The starting design is a 121-residue nanobody against the BRCT domain of DNA ligase from Lactobacillus gasseri.

Target sequence: APDNFFKEKTVVLTGKLSDFTRSEFTKKLQDLGAKVTGSVSKKTDYLIYGADAGSKKDKAEKLQVPMLTEQEAIAKIEK

Starting design: DVQLVESGGGLVQAGGSLRLSCAASGFTSDVTYEYWGRQAPGKGREWVSGINVRLGHAAYASSVKGRFTISRDNAKNTLYLQMNNLKPEDTALYYCARIERLRGGTFKAYWGQGTQVTVSS

Computed backbone of the complex, before any changes:
Amino acid sequence: APDNFFKEKTVVLTGKLSDFTRSEFTKKLQDLGAKVTGSVSKKTDYLIYGADAGSKKDKAEKLQVPMLTEQEAIAKIEK
Amino acid sequence: DVQLVESGGGLVQAGGSLRLSCAASGFTSDVTYEYWGRQAPGKGREWVSGINVRLGHAAYASSVKGRFTISRDNAKNTLYLQMNNLKPEDTALYYCARIERLRGGTFKAYWGQGTQVTVSS
């Protein structure tokens, strides 16, 4: 069976998404067991970003937080 | 029963081409997004290409852009991946996935069992 990539992960979602709304994506991540937060820190497991991601993407880059595009994150979702 | 069935994989030499198909059946909800992913031995799942079904927008991972083309035949409910100029690094189990929007403001993913692509050097 597929793994639940996001279970118990701390995730920040930012920027303008092209295929889904941020609300839909947030709810899905929470249903999968992720903690969705508003601020990037060294304890953030992933930043998921769309267009115009702004300062949160810059901070994730500076802190070397792994980043996923909207599409890359969708591909980790299995249910 | 809902089902996604991939086909078209096989053994091909580097530089060759394959066309993958993914036939969807049993679904009653509107499809929102479909994509191809792949998984090489010992590696995690990698998104390859996806298409927003309503808008027709396609996107590609950088590693395949210019070589792979995603398309969809809406009448046949079938997703395709044309893979050209194949490289040994493209060797993987390729699977399709379908995302359907749910009532309550979220979505559900379905995926097939995959089709093996092996590119020899």
């Amino acid at each position: 069976a597929p793994d639940n990539f996001f279970k118990e992960k701390t995730v920040v979602l930012t920027g303008k998404l092209s295929d889904f709304t941020r609300s839909e994506f947030t709810k899905k991540l929470q249903d999968l067991g992720a903690k969705v937060t508003g601020s990037v820190s060294k304890k953030t497991d992933y930043l998921i970003y769309g267009a115009d991601a702004g300062s949160k993407k810059d901070k994730a880059e500076k802190l070397q937080v792994p980043m996923l595009t909207e599409q890359e994150a969708i591909a980790k979702i299995e249910k | 029963d809902v089902q996604l069935v991939e086909s078209g994989g096989g053994l091909v030499q580097a530089g060759g081409s394959l066309r993958l198909s993914c036939a969807a059946s049993g679904f009653t909800s509107d499809v929102t997004y479909e994509y191809w992913g792949r998984q090489a031995p010992g590696k995690g799942r990698e998104w390859v290409s996806g298409i927003n079904v309503r808008l027709g927008h396609a996107a590609y991972a950088s590693s395949v852009k210019g070589r792979f083309t995603i398309s969809r035949d809406n009448a046949k409910n079938t997703l395709y991946l044309q893979m050209n100029n194949l490289k040994p690094e493209d060797t993987a189990l390729y699977y399709c996935a379908r995302i359907e929007r749910l009532r309550g403001g979220t979505f559900k993913a379905y995926w097939g069992q995959g089709t093996q692509v092996t590119v020899s050097s």

All structures and binding effects here are computed, and only experiments could confirm them. Numbering is sequential along each chain, without an antibody scheme, and residues are the binder's unless identified as the target's.

The nanobody covers a hydrophobic patch formed by target Phe20, Ile74, Ala75 and Ile77, using Thr32, Tyr33 and Tyr35 from CDR1 and Ile99, Phe107 and Ala109 from CDR3. Around it, Asn52 in CDR2 hydrogen-bonds to target Asp19, and Arg101 forms a salt bridge with target Glu24. From the framework, Arg45 pairs with target Glu78, and Trp47 rests on target Gln71 and Ala75. This design is the first template, meaning the best design so far, on which a trial is built and against which it is judged.

## Trial 1

What serine in place of Thr106 and tryptophan in place of Phe107 do is reduce predicted binding. The larger ring still meets target Phe20, Lys28 and Ile77, but the pose shifts and the backbone hydrogen bond to target Lys28 disappears. Position 106 also loses target Lys27, and Ile99 loses target Ile74. The indole may be too bulky here.

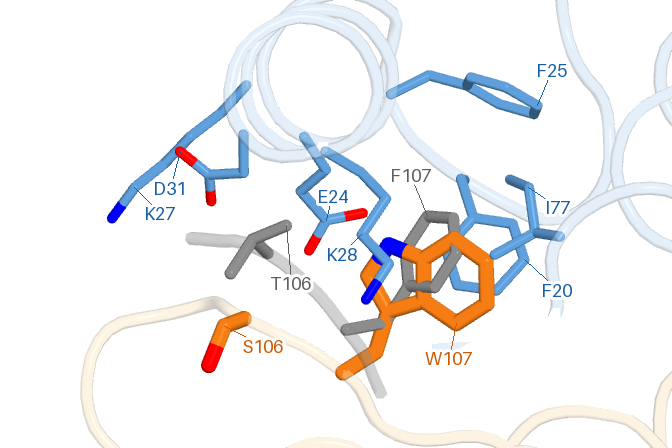
Tryptophan in place of Phe107 and serine in place of Thr106 near target Phe20, Lys27 and Lys28, with old side chains gray, new ones orange and target residues blue. In every panel, a dashed line is a polar contact in that particular model; the description keeps to bonds found in a majority of the models.

## Trial 2

For binding to the target, proline in place of Tyr33, serine in place of Asn52 and glutamate in place of Arg101 are predicted to be very harmful. No reliable pose emerges. The old contacts suggest why: the mutations remove a ring from the hydrophobic patch, shorten the partner of target Asp19, and put a like charge opposite target Glu24.

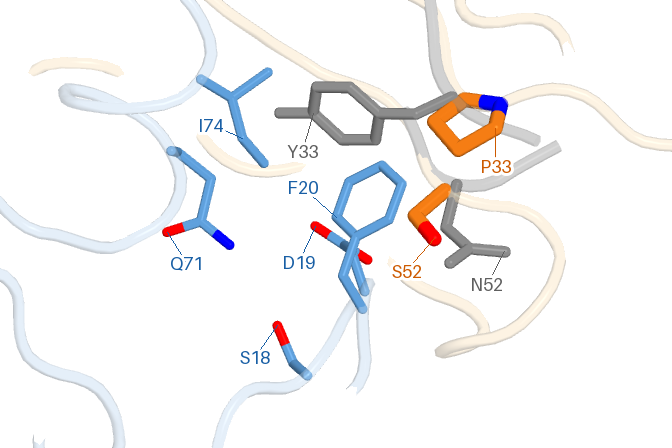
Proline in place of Tyr33 and serine in place of Asn52, overlaid on the template's pose near target Asp19, Phe20 and Ile74.

## Trial 3

With arginine in place of Tyr33 and phenylalanine in place of Tyr35, the predicted affinity is lower. Phe35 preserves the contacts with target Ala75 and Ile74. Arg33 gains a salt bridge to target Asp19 but gives up target Phe20 and Ile74, so the new charge pair seems not to repay the lost packing.

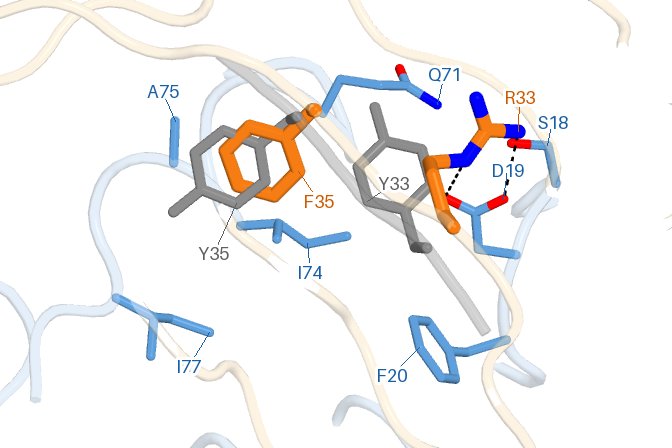
Arginine in place of Tyr33 and phenylalanine in place of Tyr35, with target Asp19, Phe20, Ile74 and Ala75.

## Trial 4

Asparagine in place of both Tyr33 and Phe107, with arginine in place of Gly105, sharply reduces predicted binding. The nanobody cannot be placed with confidence. Both rings that covered target Phe20 become small polar amides, which probably leaves the patch without a suitable partner.

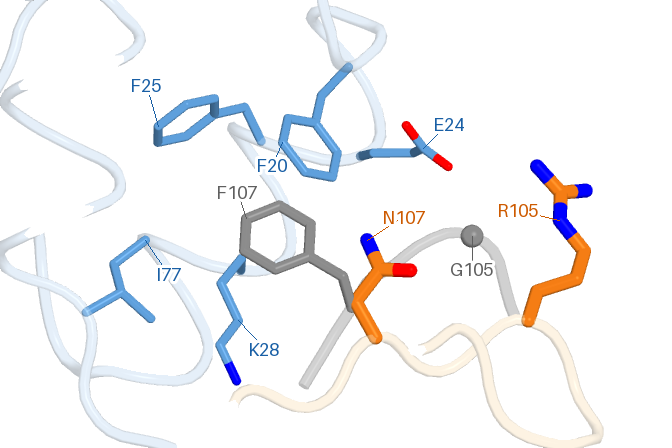
Asparagine in place of Phe107 and arginine in place of Gly105, overlaid on the template's pose near target Phe20, Glu24 and Lys28.

## Trial 5

For modelled binding, histidine in place of Tyr33 and glutamate in place of Gly104 are very harmful. His33 keeps the tyrosine's neighbours and adds a hydrogen bond to target Asp19, while Glu104 finds no lasting partner. Nearby packing rearranges, with Tyr35 leaving target Ile74 and Ile99 trading target Phe20 for Ile77. These mixed changes do not explain so large a drop.

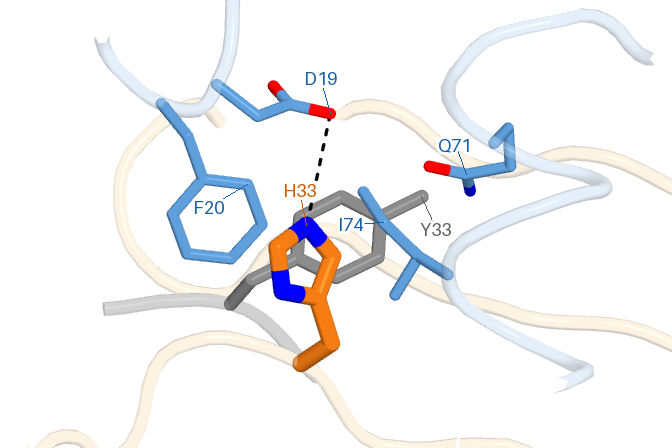
Histidine in place of Tyr33, with target Asp19, Phe20, Gln71 and Ile74.

## Trial 6

With arginine in place of His57, serine in place of Gly104 and valine in place of Ala109, the predicted affinity is higher. Where histidine had no stable contact, Arg57 in CDR2 hydrogen-bonds to target Ser18 and forms a salt bridge with target Asp19. Val109 keeps target Ile77 and also reaches target Lys79, while Ser104 only grazes target Lys27. Thr106 and Trp111 gain hydrogen bonds to the target's backbone, though Thr32 slips off target Phe20. Charge pairing and fuller packing may both help, and all three mutations enter the template.

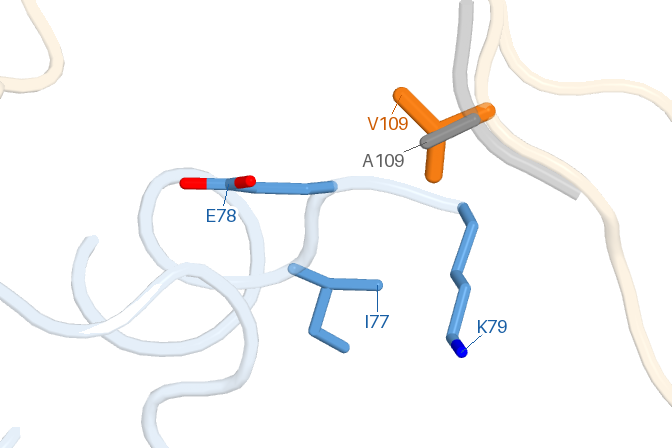
Valine in place of Ala109, with target Ile77, Glu78 and Lys79.

## Trial 7

What valine in place of Tyr35 and tyrosine in place of Phe107 do is greatly weaken predicted binding. There is no dependable pose to inspect. Valine is probably too short to cover target Ile74 and Ala75, and the new hydroxyl at 107 may be costly to bury among target Phe20, Ile74 and Ile77.

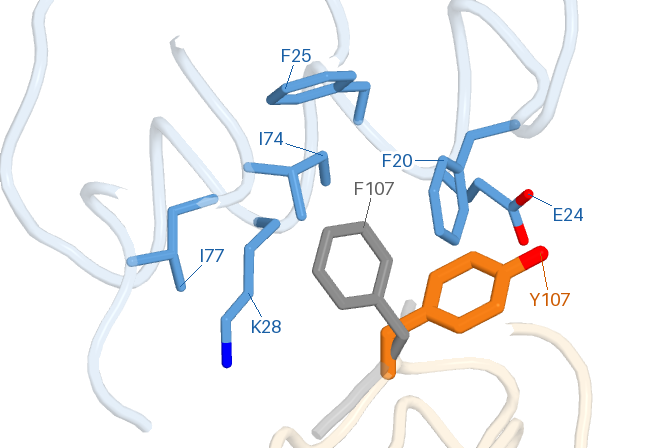
Tyrosine in place of Phe107, overlaid on the template's pose near target Phe20, Ile74 and Ile77.

## Trial 8

Asparagine in place of Arg57, tyrosine in place of Ser104 and lysine in place of Gly105 are very damaging to computed binding. Short, neutral Asn57 loses the bonds to target Ser18 and Asp19, and the larger CDR3 side chains add no firm contact. Tyr33 also leaves target Phe20, and Thr106 loses its hydrogen bonds to the target's backbone, suggesting a wider disturbance.

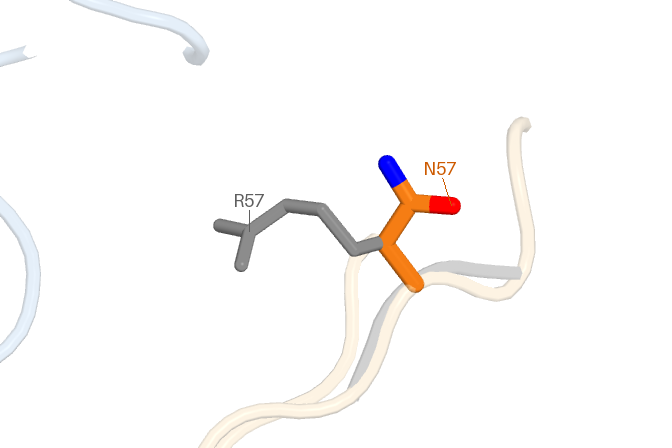
Asparagine in place of Arg57, with the old binder overlaid on the new pose and no target residue near enough to draw.

## Trial 9

With tyrosine in place of Ser29 and serine in place of Lys108, the predicted affinity is about the same. Position 29 in CDR1 has no steady partner with either side chain, and position 108 only brushes target Lys28 before and after. Both seem peripheral, and the template stays unchanged.

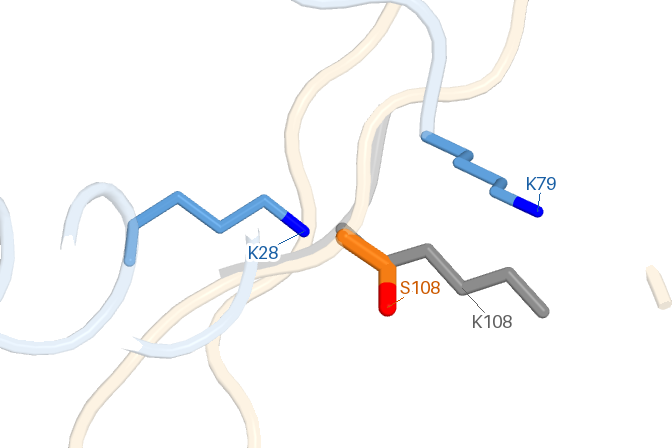
Serine in place of Lys108, with target Lys28 and Lys79.

## Trial 10

Aspartate in place of Thr106 and alanine in place of Phe107 cut predicted binding severely. The complex has no trustworthy pose. A methyl group is unlikely to fill the space the ring occupied among target Phe20, Lys28, Ile74 and Ile77, although the aspartate's share of the loss is unknown.

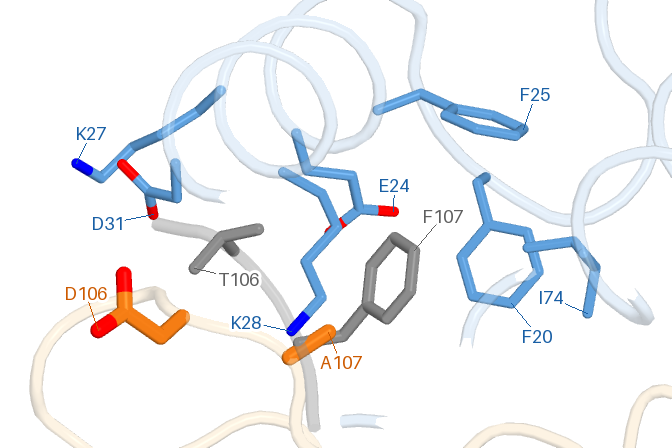
Alanine in place of Phe107 and aspartate in place of Thr106, overlaid on the template's pose near target Phe20, Lys27 and Lys28.

## Trial 11

For binding to the target, serine in place of Arg57 and arginine in place of Gly105 are predicted to be very harmful. Ser57 holds neither target Ser18 nor Asp19, and Arg105 merely skims target Glu24 and Lys27, as glycine did. Despite some new packing elsewhere, Tyr33 loses target Phe20 and Phe107 loses target Ile74. A positive charge at 105 apparently cannot stand in for the paired one at 57.

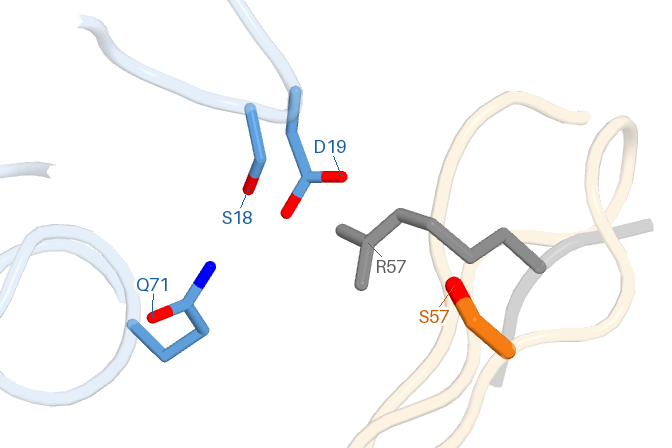
Serine in place of Arg57, with target Ser18, Asp19 and Gln71.

## Trial 12

With lysine in place of Leu55, serine in place of Thr106 and alanine in place of Val109, the computed affinity is essentially unchanged. Ser106 stays against target Lys27 and exchanges hydrogen bonds to the target's backbone for one to target Asp31. Ala109 loosens from target Ile77 and Lys79, and Lys55 scarcely reaches target Ser18. Gains and losses may cancel, and none of the mutations is kept.

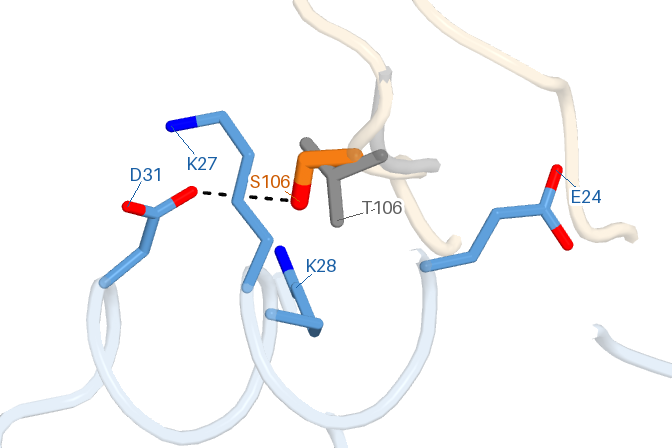
Serine in place of Thr106, with target Glu24, Lys27, Lys28 and Asp31.

## Trial 13

What isoleucine in place of Thr32 and threonine in place of Lys108 do is boost predicted binding. Ile32 sits against target Phe20, which threonine only grazed in the template. Position 108 remains marginal beside target Lys28 and Lys79, and Val109 loses its packing. The gain could come from a better nonpolar match at 32, from removing a positive charge near those lysines, or both. Both mutations are carried forward.

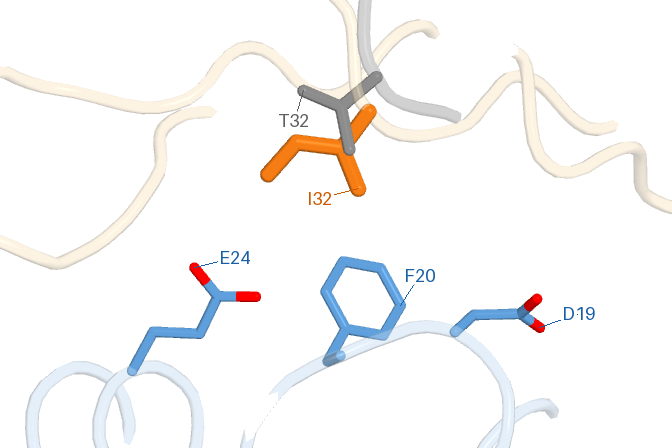
Isoleucine in place of Thr32, with target Asp19, Phe20 and Glu24.

## Trial 14

For modelled binding, leucine in place of Tyr35, asparagine in place of Arg57 and arginine in place of Thr106 are very harmful. Leu35 loses target Ala75 and hardly reaches target Ile74, while Asn57 drops the hydrogen bond to target Ser18. Arg106 forms a salt bridge with target Asp31, but the threonine's hydrogen bonds go, as does the one from the Phe107 backbone to target Lys28. These losses appear to outweigh the bridge and new packing by Val109 and Trp111.

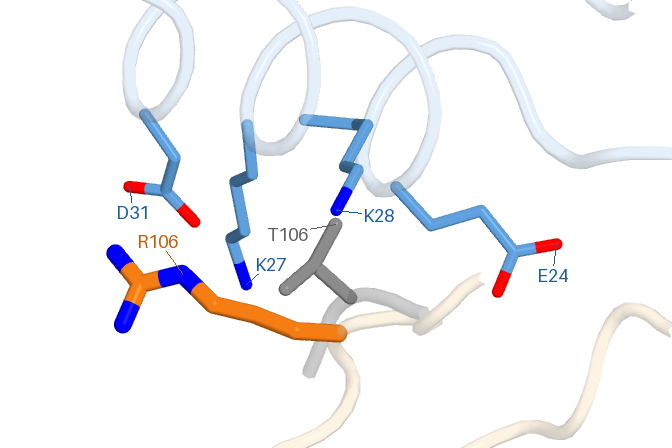
Arginine in place of Thr106, with target Glu24, Lys27, Lys28 and Asp31.

## Trial 15

With serine in place of Tyr33 and tyrosine in place of Phe107, the predicted affinity is far lower. No convincing pose is found. Serine presumably cannot cover target Asp19, Phe20 and Ile74 as the ring did, and Tyr107 again brings a hydroxyl to largely nonpolar surroundings.

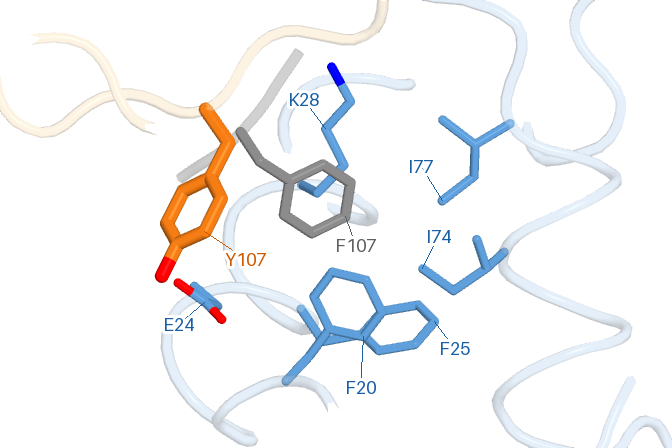
Tyrosine in place of Phe107, overlaid on the template's pose near target Phe20, Lys28 and Ile77.

## Trial 16

Valine in place of Ile32, histidine in place of Arg57 and glycine in place of Arg101 reduce predicted binding. Each smaller residue gives something up: Val32 only brushes target Phe20, His57 loses the hydrogen bond to target Ser18, and Gly101 cannot pair with target Glu24. Their separate costs are unresolved.

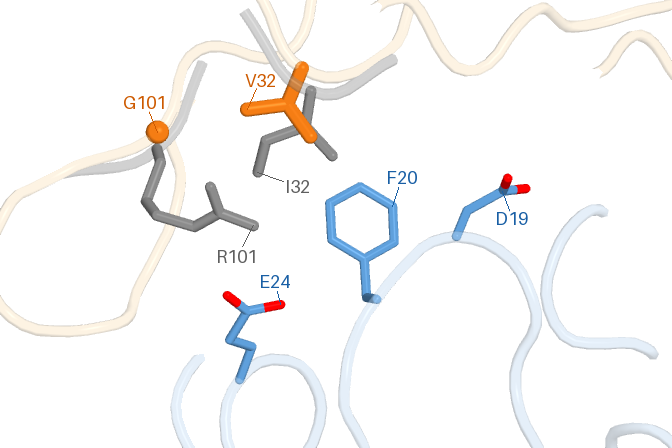
Valine in place of Ile32 and glycine in place of Arg101, with target Asp19, Phe20 and Glu24.

## Trial 17

For binding to the target, tryptophan in place of Ser104 and glutamate in place of Phe107 are predicted to be highly damaging. The pose becomes uncertain. Ser104 had little contact to lose, so a plausible cause is the carboxylate directed at the hydrophobic patch, though the bulky tryptophan may also distort CDR3.

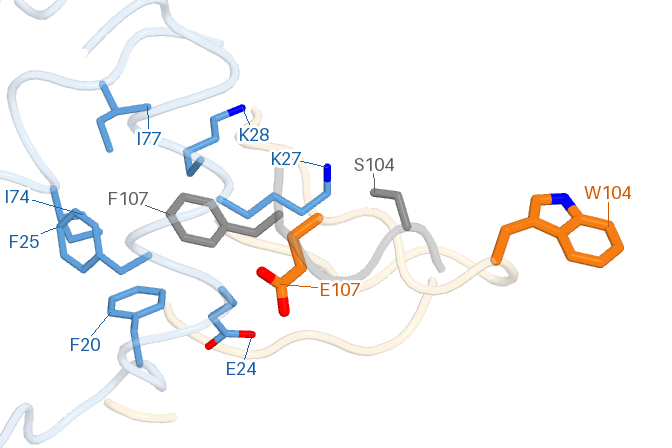
Glutamate in place of Phe107 and tryptophan in place of Ser104, overlaid on the template's pose near target Phe20, Lys27 and Ile77.

## Trial 18

With leucine in place of Arg101 and serine in place of Thr106, the predicted affinity is higher. Leu101 lies against target Glu24, replacing the salt bridge with packing. Ser106 keeps target Lys27 and hydrogen-bonds to target Asp31 instead of the target's backbone. Tyr33 and Asn52 gain hydrogen bonds to target Asp19 and Ser18 respectively, while Arg45 and Trp47 lose some contact. Ser106 appeared earlier without a net gain, so the leucine or the combination may matter, but neither mutation is tested alone. Both are kept.

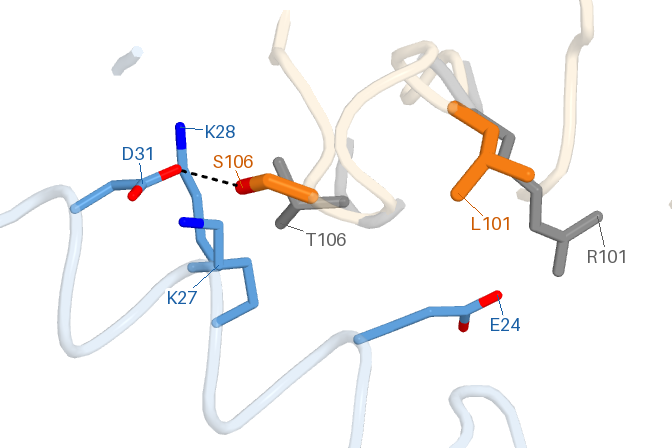
Serine in place of Thr106 and leucine in place of Arg101, with target Glu24, Lys27, Lys28 and Asp31.

## The final design

The best design comes from trial 18 and is predicted to bind far better than the start. It carries Ile32, Arg57, Leu101, Ser104, Ser106, Thr108 and Val109. Its interface is modelled with confidence, and Arg54 now supplies the salt bridge to target Glu24.

Final sequence: DVQLVESGGGLVQAGGSLRLSCAASGFTSDVIYEYWGRQAPGKGREWVSGINVRLGRAAYASSVKGRFTISRDNAKNTLYLQMNNLKPEDTALYYCARIELLRSGSFTVYWGQGTQVTVSS

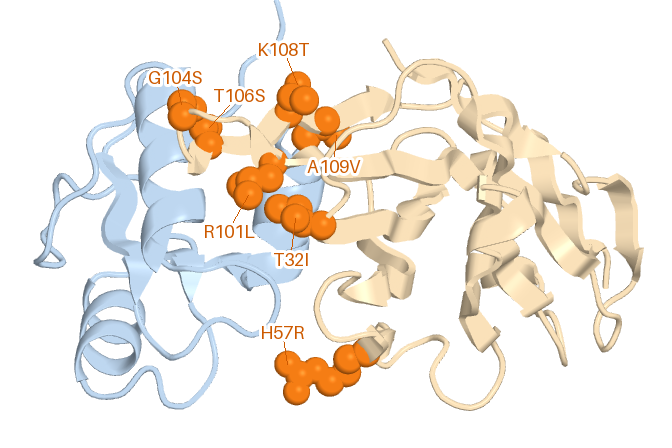
The whole final complex, with the target pale blue, the binder pale orange and side chains that differ from the start as orange spheres.

## What this target wants

The predictions favor close nonpolar cover of target Phe20, Ile74 and Ile77, provided by Phe107, Tyr33 and Tyr35 with Ile32 and Ile99 alongside. Every variant replacing one of those three aromatic residues fares worse, although each also carries other mutations.

Around the patch, they favor hydrogen bonds to target Ser18 and Asp19 from CDR2 and Tyr33, arginines facing target Glu24 and Glu78, and a small hydroxyl side chain at 106. Leucine is accepted at 101. Arginine seems preferred at 57, since every variant removing it loses predicted affinity, though it is not among the final design's main contacts. Positions 29, 55, 108 and 109 look more tolerant.

The changes to avoid, by these predictions, are shrinking, enlarging or adding polarity to Phe107, shortening Tyr35, and buying a salt bridge at the cost of existing packing and hydrogen bonds. Long basic side chains in place of Gly105 are also suspect, as they appear only in variants expected to bind far worse.